# Fitting an antibody to the YqfO NIF3/CutA domain

How can an antibody grip a surface where greasy side chains lie among charged ones? Covering the greasy groups is generally favorable, but any charge or backbone group buried with them needs a partner to replace the water it loses. This is the problem posed by a patch of helices and loops on the NIF3/CutA domain of the bacterial protein Bsu YqfO. Every structure and every effect on binding described here comes from computation rather than experiment.

Target sequence: MVQISFYVPEIDLEIVKNAMFDAGAGRYNNYEQCAWQTIGMGQFKPIGDAHPTIGLLDKLEVIKEYKVEMICTDDHLPRALEAMKFAHPYEEIAYTVIKMENQ

Starting antibody Fv: VH: EVQLVESGGGVVQPGRSLRLSCAASGFTFSDYYMHWVRQAPGKGPEWVAVISKGFGFTHSADSVKGRFTISRDNSFNTLYLQMNSLGPEDTAVYYCARETPLRASPRSKGILEFWGQGTLVTVSS VL: QSVLTQPPSVSGAPGQRVTISCTGSSSNFSEEDAVHWYQQLPGRAPKLLIFDNNYRPSGVPDRFSGSKSGTSASLAITGLQTEDEAYYYCQSRETSSLSLVFGGGTKVTVL

Residues are numbered sequentially along each chain, not by an antibody numbering scheme. At the start, the heavy-chain loop CDR-H2 lies against the target helix bearing E82 and F86. CDR-H3 reaches target D12 and the loop around Y90, while the light-chain loop CDR-L3 meets target I15, F86 and A87.

## 1. Heavy-chain S52I and G54D

In CDR-H2, S52 rests against target E82 and G54 grazes it. What do a branched side chain and an acid do here?

Computed binding stays about level, and neither mutation is kept. I52 touches target E82 and F86, while D54 finds no steady partner. Heavy-chain H59 loses target F86, so gains and losses may cancel.

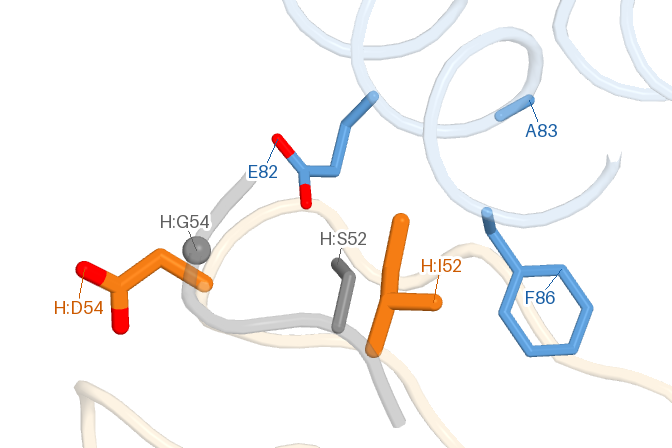
Heavy-chain S52I and G54D near target E82, A83 and F86, with old side chains gray, new ones orange and target residues blue. The close-ups each come from a single predicted structure, whose polar contacts are dashed; the discussion ignores those that don't recur across predictions.

## 2. Light-chain S96H

S96, in CDR-L3, only brushes target I15. Does a larger polar side chain matter?

Predicted binding hardly changes, and serine stays. H96 skims target I11 and I15, probably burying too little surface to count.

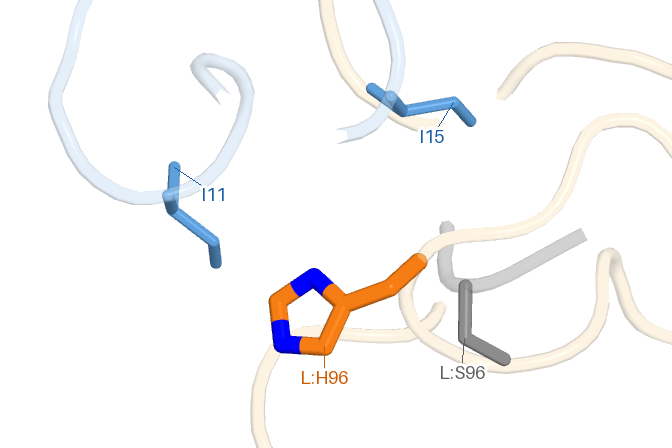
Light-chain S96H beside target I11 and I15.

## 3. Heavy-chain S52E and light-chain R93D

Heavy-chain S52 touches target E82, and R93 in CDR-L3 hydrogen-bonds to the backbone of target F86 and A87. What if both become acids?

The variant is predicted to bind more weakly and is dropped. It has no reliable modelled pose. Glutamate may repel target E82, and aspartate cannot donate arginine's hydrogen bonds, so either mutation could be responsible.

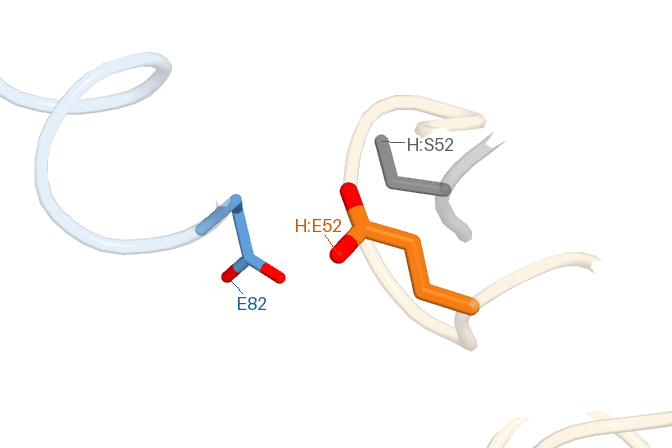
Heavy-chain S52E beside target E82.

## 4. Heavy-chain G56I and light-chain S30A

G56 in CDR-H2 just reaches target R79, while S30 in CDR-L1 has no steady contact. How do more hydrophobic residues fare?

Computed binding is much the same, so neither is adopted. I56 lies against target R79 and E82 and makes a backbone hydrogen bond to R79. However, heavy-chain F55 loses target P78 and E82, suggesting that one contact merely replaces another.

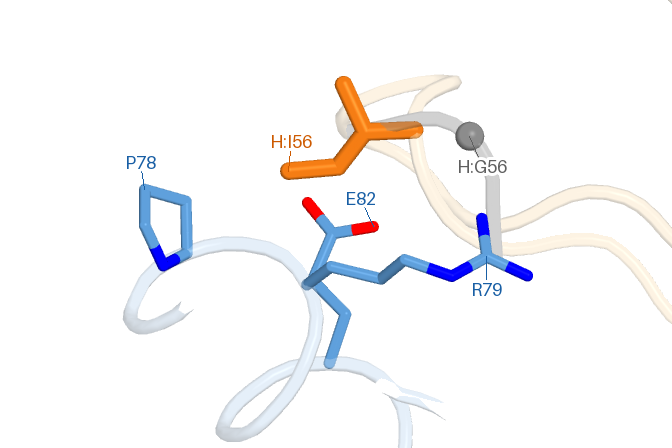
Heavy-chain G56I with target P78, R79 and E82.

## 5. Heavy-chain F57V and light-chain L98V

F57 in CDR-H2 covers target E82, A83 and F86, and L98 in CDR-L3 meets target I15, F86 and A87. What happens with valine at both positions?

Computed binding goes down, and the pair is discarded. The pose is uncertain, but valine is plausibly too short to cover target F86 from one or both positions.

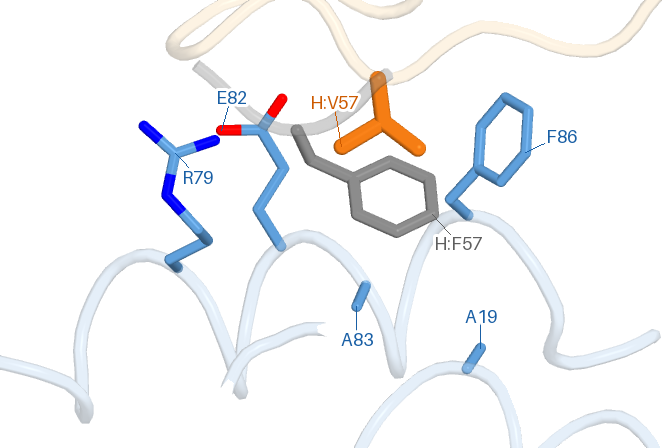
Heavy-chain F57V near target A19, E82, A83 and F86.

## 6. Heavy-chain G54R and P106I

G54 grazes target E82, and P106 in CDR-H3 sits against target T53 and Y90. What follows when both grow?

This variant is predicted to bind far more tightly and becomes the best design so far. I106 contacts target F44, I54 and Y90, whereas R54 still only grazes E82. Heavy-chain K53 also gains a backbone hydrogen bond to target E82. Hydrophobic burial by isoleucine is an attractive explanation, although neither mutation is tested alone.

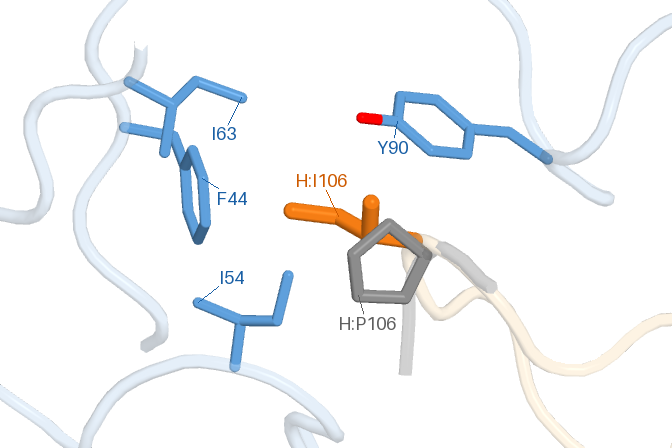
Heavy-chain P106I with target F44, I54, I63 and Y90, the old binder laid onto the new pose.

## 7. Heavy-chain K53L and light-chain S96R

Heavy-chain K53 bonds through its backbone to target E82, and light-chain S96 now hydrogen-bonds to the backbone of target I11. What comes of removing one positive charge and adding another?

There is little change in predicted binding, and neither mutation is carried forward. L53 keeps the backbone bond, which apparently does not need lysine. R96 trades serine's hydrogen bond for contact with target I11.

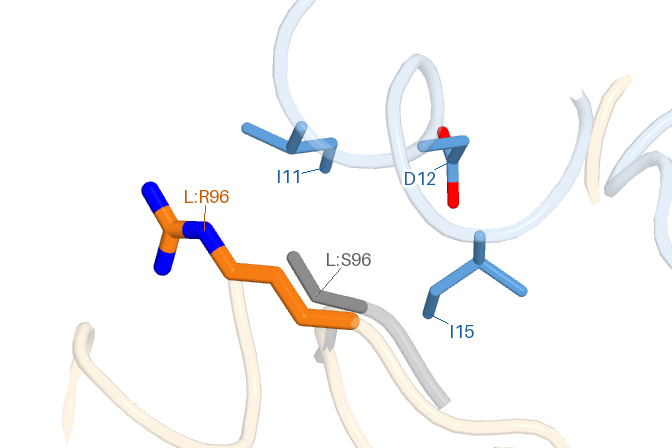
Light-chain S96R near target I11, D12 and I15.

## 8. Heavy-chain S52A and F55L

S52 now touches target E82 and F86, while F55 spans target P78, R79 and E82. How does CDR-H2 respond to trimming both?

Computed binding falls sharply, and the variant is set aside. No dependable pose emerges. Losing the broad aromatic ring is a likely cost, though the missing serine hydroxyl may contribute.

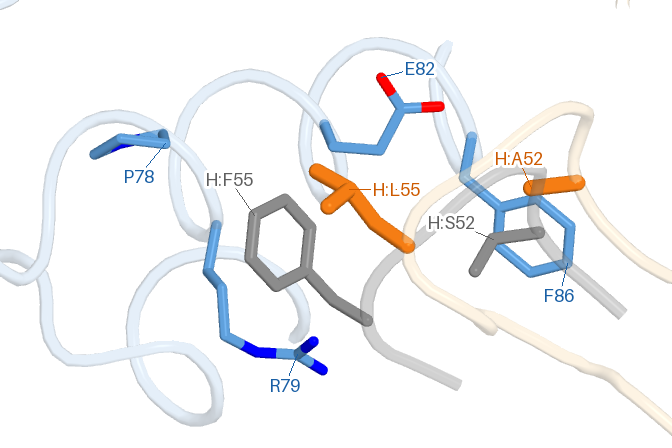
Heavy-chain S52A and F55L with target P78, R79, E82 and F86.

## 9. Heavy-chain R107F

R107 in CDR-H3 forms a salt bridge with target D12 and lies along target P89 and Y90. Can an aromatic ring take its place?

The variant is predicted to bind far more weakly, so arginine stays. The complex cannot be placed with confidence, but phenylalanine has no charge to offer target D12, which probably explains the loss.

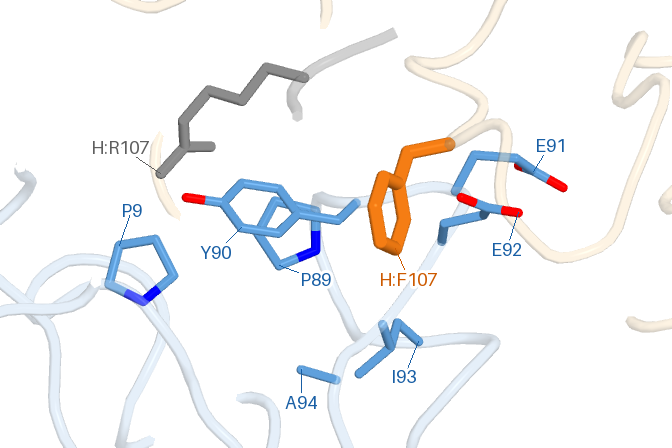
Heavy-chain R107F near target P9, P89, Y90 and E91, the variant laid onto the earlier design's pose.

## 10. Light-chain Y55H

Y55 in CDR-L2 leans on target H51. Does a smaller ring make a difference?

Computed binding holds roughly steady, and tyrosine is retained. H55 makes only glancing contact with target H51 and P52, suggesting that a close fit here contributes little.

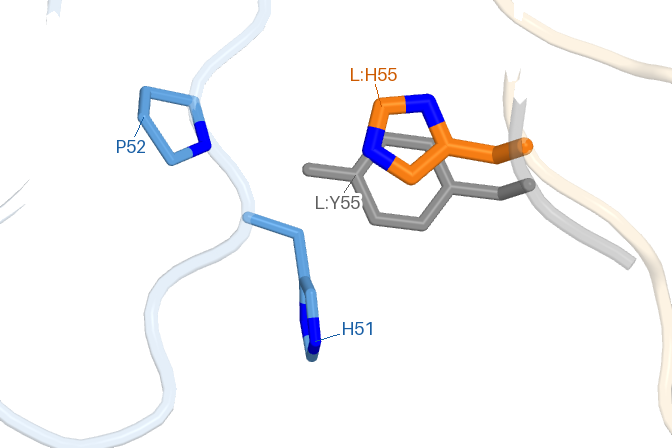
Light-chain Y55H beside target H51 and P52.

## 11. Heavy-chain S108P

S108 in CDR-H3 lightly touches target T53, P89 and E91. What does a rigid proline do here?

It sends computed binding steeply down and is rejected. There is no trustworthy pose to inspect. Proline removes the backbone NH and restricts the loop's shape, which may displace the neighboring heavy-chain R107 and K109.

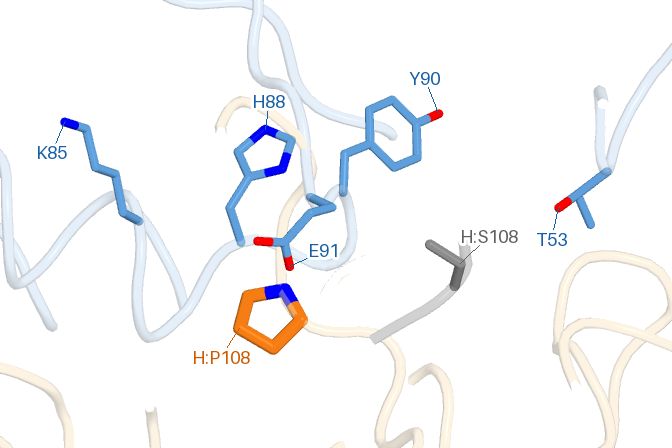
Heavy-chain S108P near target T53, H88, Y90 and E91, the variant laid onto the earlier design's pose.

## 12. Heavy-chain F57L and light-chain T95S

Heavy-chain F57 now contacts target A23, R79, E82, A83 and F86, while T95 in CDR-L3 brushes target I11. What if both shrink?

Computed binding goes up, making this the best design so far. L57 keeps target E82, A83 and F86, and S95 has no steady contact. Heavy-chain S52 and the backbones of R54 and F55 gain hydrogen bonds to target E82. Leucine may let the loop settle around that acid while retaining reach that valine lacks, but the two mutations' effects cannot be separated.

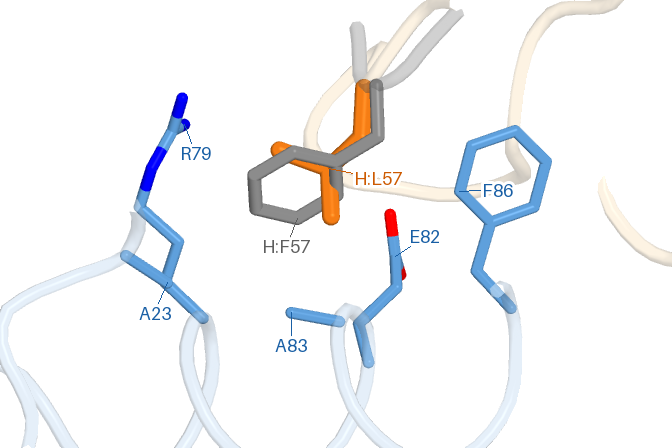
Heavy-chain F57L with target A23, R79, E82, A83 and F86.

## 13. Heavy-chain I106W and R107M

I106 contacts target F44, I54 and Y90, and its backbone bonds to target T53. R107 pairs with target D12 and touches P89 and Y90. How do tryptophan and methionine compare?

The pair is predicted to bind much more weakly and is not kept. Its pose is unresolved. Methionine, like phenylalanine earlier, cannot form the salt bridge, and tryptophan may also be too bulky.

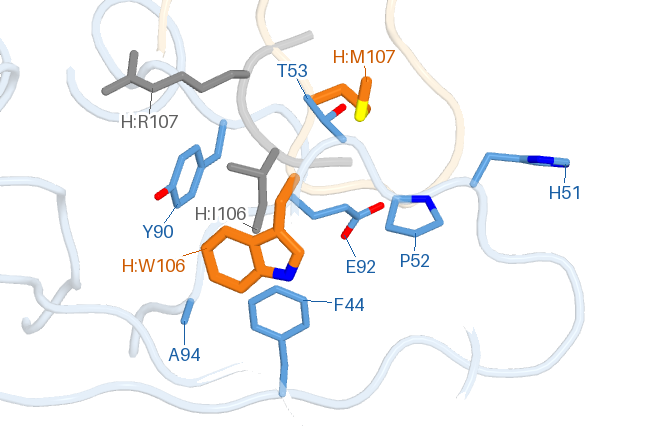
Heavy-chain I106W and R107M near target F44, T53 and Y90, the variant laid onto the earlier design's pose.

## 14. Heavy-chain K109V

K109 in CDR-H3 hydrogen-bonds to the backbone of target K85, F86 and H88 and rests on P89 and Y90. What does valine make of this position?

Computed binding drops a long way, and lysine remains. No convincing pose is found. Lysine's ammonium group probably satisfies exposed carbonyl oxygens at the end of the target helix, which a short hydrocarbon cannot do.

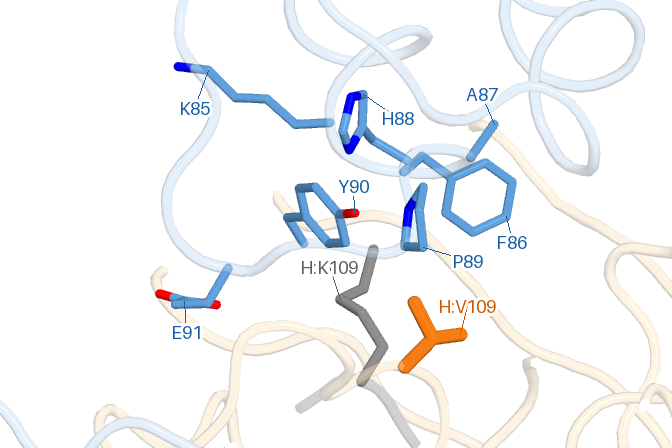
Heavy-chain K109V with target K85, F86, H88, P89 and Y90.

## 15. Light-chain S96L

S96 now sits at the fringe of target I11 and I15. Does leucine suit these hydrophobic neighbors?

The variant is predicted to bind more weakly and is left behind. L96 does settle against target I11, so the contacts do not explain the result. Since histidine and arginine are tolerated in earlier variants, this position may prefer a polar group.

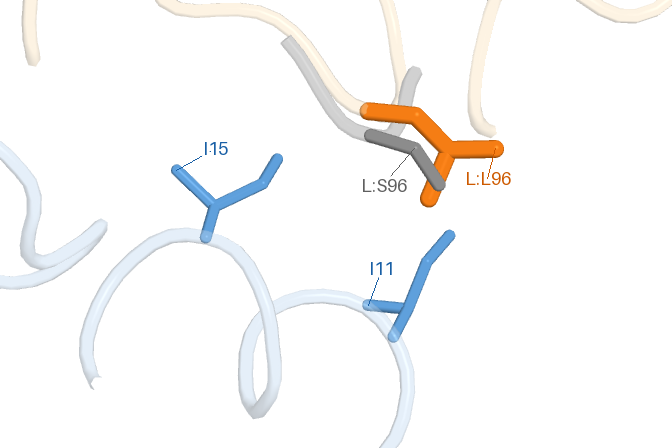
Light-chain S96L beside target I11 and I15.

## 16. Heavy-chain F55V

F55 lies across target P78, R79 and E82, with its backbone bonded to E82. What happens when it alone becomes valine?

Computed binding goes down markedly, so phenylalanine stays. V55 retains the bond and contact with target E82 but loses P78 and R79. The ring's reach along the helix therefore seems important, consistent with the variant containing F55L.

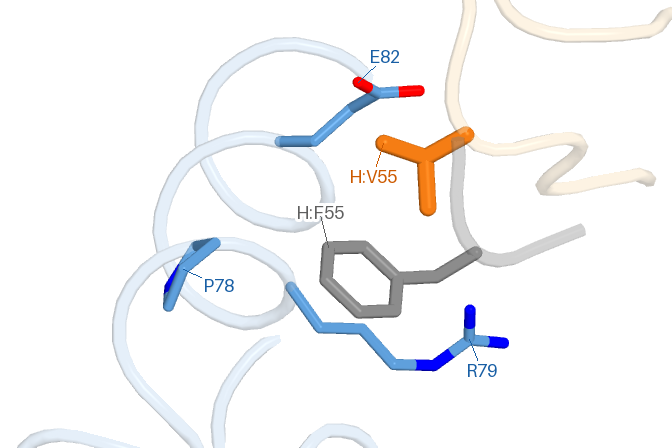
Heavy-chain F55V with target P78, R79 and E82.

## 17. Light-chain D52S

D52 in CDR-L2 makes no steady contact with the target. Does removing its charge matter?

The variant is predicted to bind more tightly and becomes the best design so far. Light-chain S52 has no steady contact either, but CDR-H3 changes partners. Heavy-chain R103 moves from target H51 to E92, and heavy-chain A104 and S105 gain hydrogen bonds to that glutamate's backbone. The effect looks indirect: losing the acid may free CDR-H3 or ease repulsion from the acidic target loop.

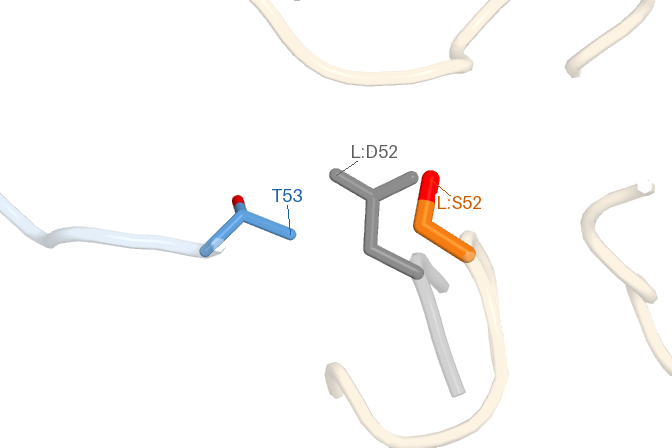
Light-chain D52S with target T53.

## 18. Heavy-chain F55P

F55 still covers target P78, R79 and E82 and bonds to E82 through its backbone. How does proline's ring compare?

Predicted binding is far weaker, and the mutation is dropped. P55 has no steady target contact, and heavy-chain R54 also loses its backbone bond to target E82. Proline lacks both the aromatic surface and the backbone NH, and new contacts elsewhere apparently cannot compensate.

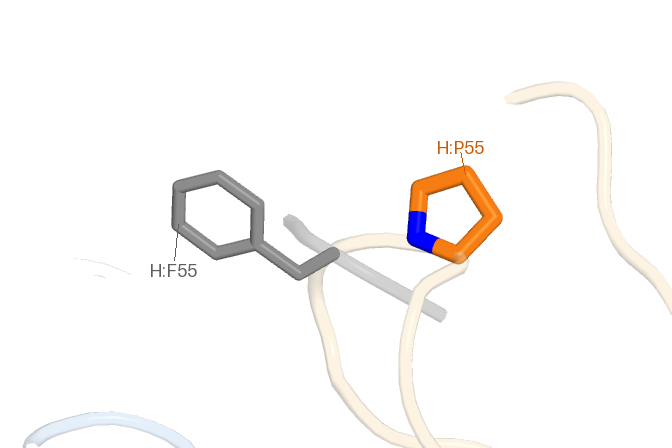
Heavy-chain F55P, the old binder laid onto the new pose, with no target residue close enough to draw.

## The resulting design

The overall best is variant 17, which carries heavy-chain G54R, F57L and P106I with light-chain D52S and T95S. It is predicted to bind far more tightly than the starting antibody, and its interface is modelled with confidence.

Final sequence: VH: EVQLVESGGGVVQPGRSLRLSCAASGFTFSDYYMHWVRQAPGKGPEWVAVISKRFGLTHSADSVKGRFTISRDNSFNTLYLQMNSLGPEDTAVYYCARETPLRASIRSKGILEFWGQGTLVTVSS VL: QSVLTQPPSVSGAPGQRVTISCTGSSSNFSEEDAVHWYQQLPGRAPKLLIFSNNYRPSGVPDRFSGSKSGTSASLAITGLQTEDEAYYYCQSRESSSLSLVFGGGTKVTVL

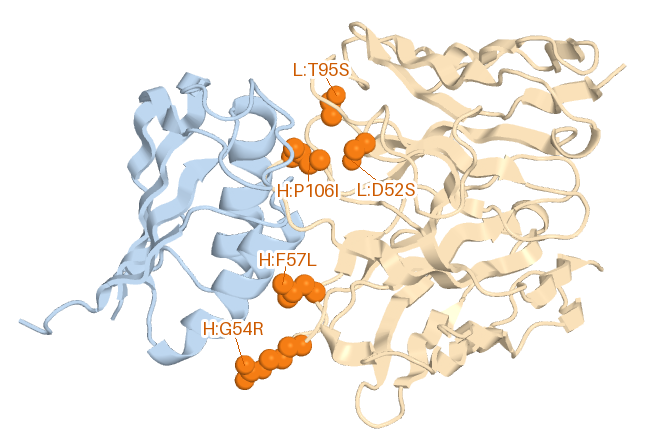
The final complex, with the target pale blue, the binder pale orange and side chains that differ from the start as orange spheres.

## What this target wants from a binder

Along the target helix, the predictions favor hydrophobic cover combined with hydrogen bonds. Heavy-chain F55 supplies an aromatic ring over target P78 and R79, while heavy-chain Y33, V50 and L57 and light-chain L98 surround target F86. Heavy-chain S52 and the adjoining CDR-H2 backbone donate hydrogen bonds to target E82.

In CDR-H3, they favor long, positive side chains: R107 for target D12, and K109 for the backbone at the helix end. Isoleucine appears to suit heavy-chain position 106, although it arrives together with G54R and rests only on target T53 in the final model. On the light chain, neutral serine is preferred to aspartate at position 52, and polar residues fare better than leucine at 96.

The predictions argue against replacing heavy-chain R107 or K109 with hydrophobic residues, shrinking heavy-chain F55, or placing proline at heavy-chain 55 or 108. Evidence from paired mutations also discourages acids at heavy-chain 52 and light-chain 93, and valines at heavy-chain 57 and light-chain 98.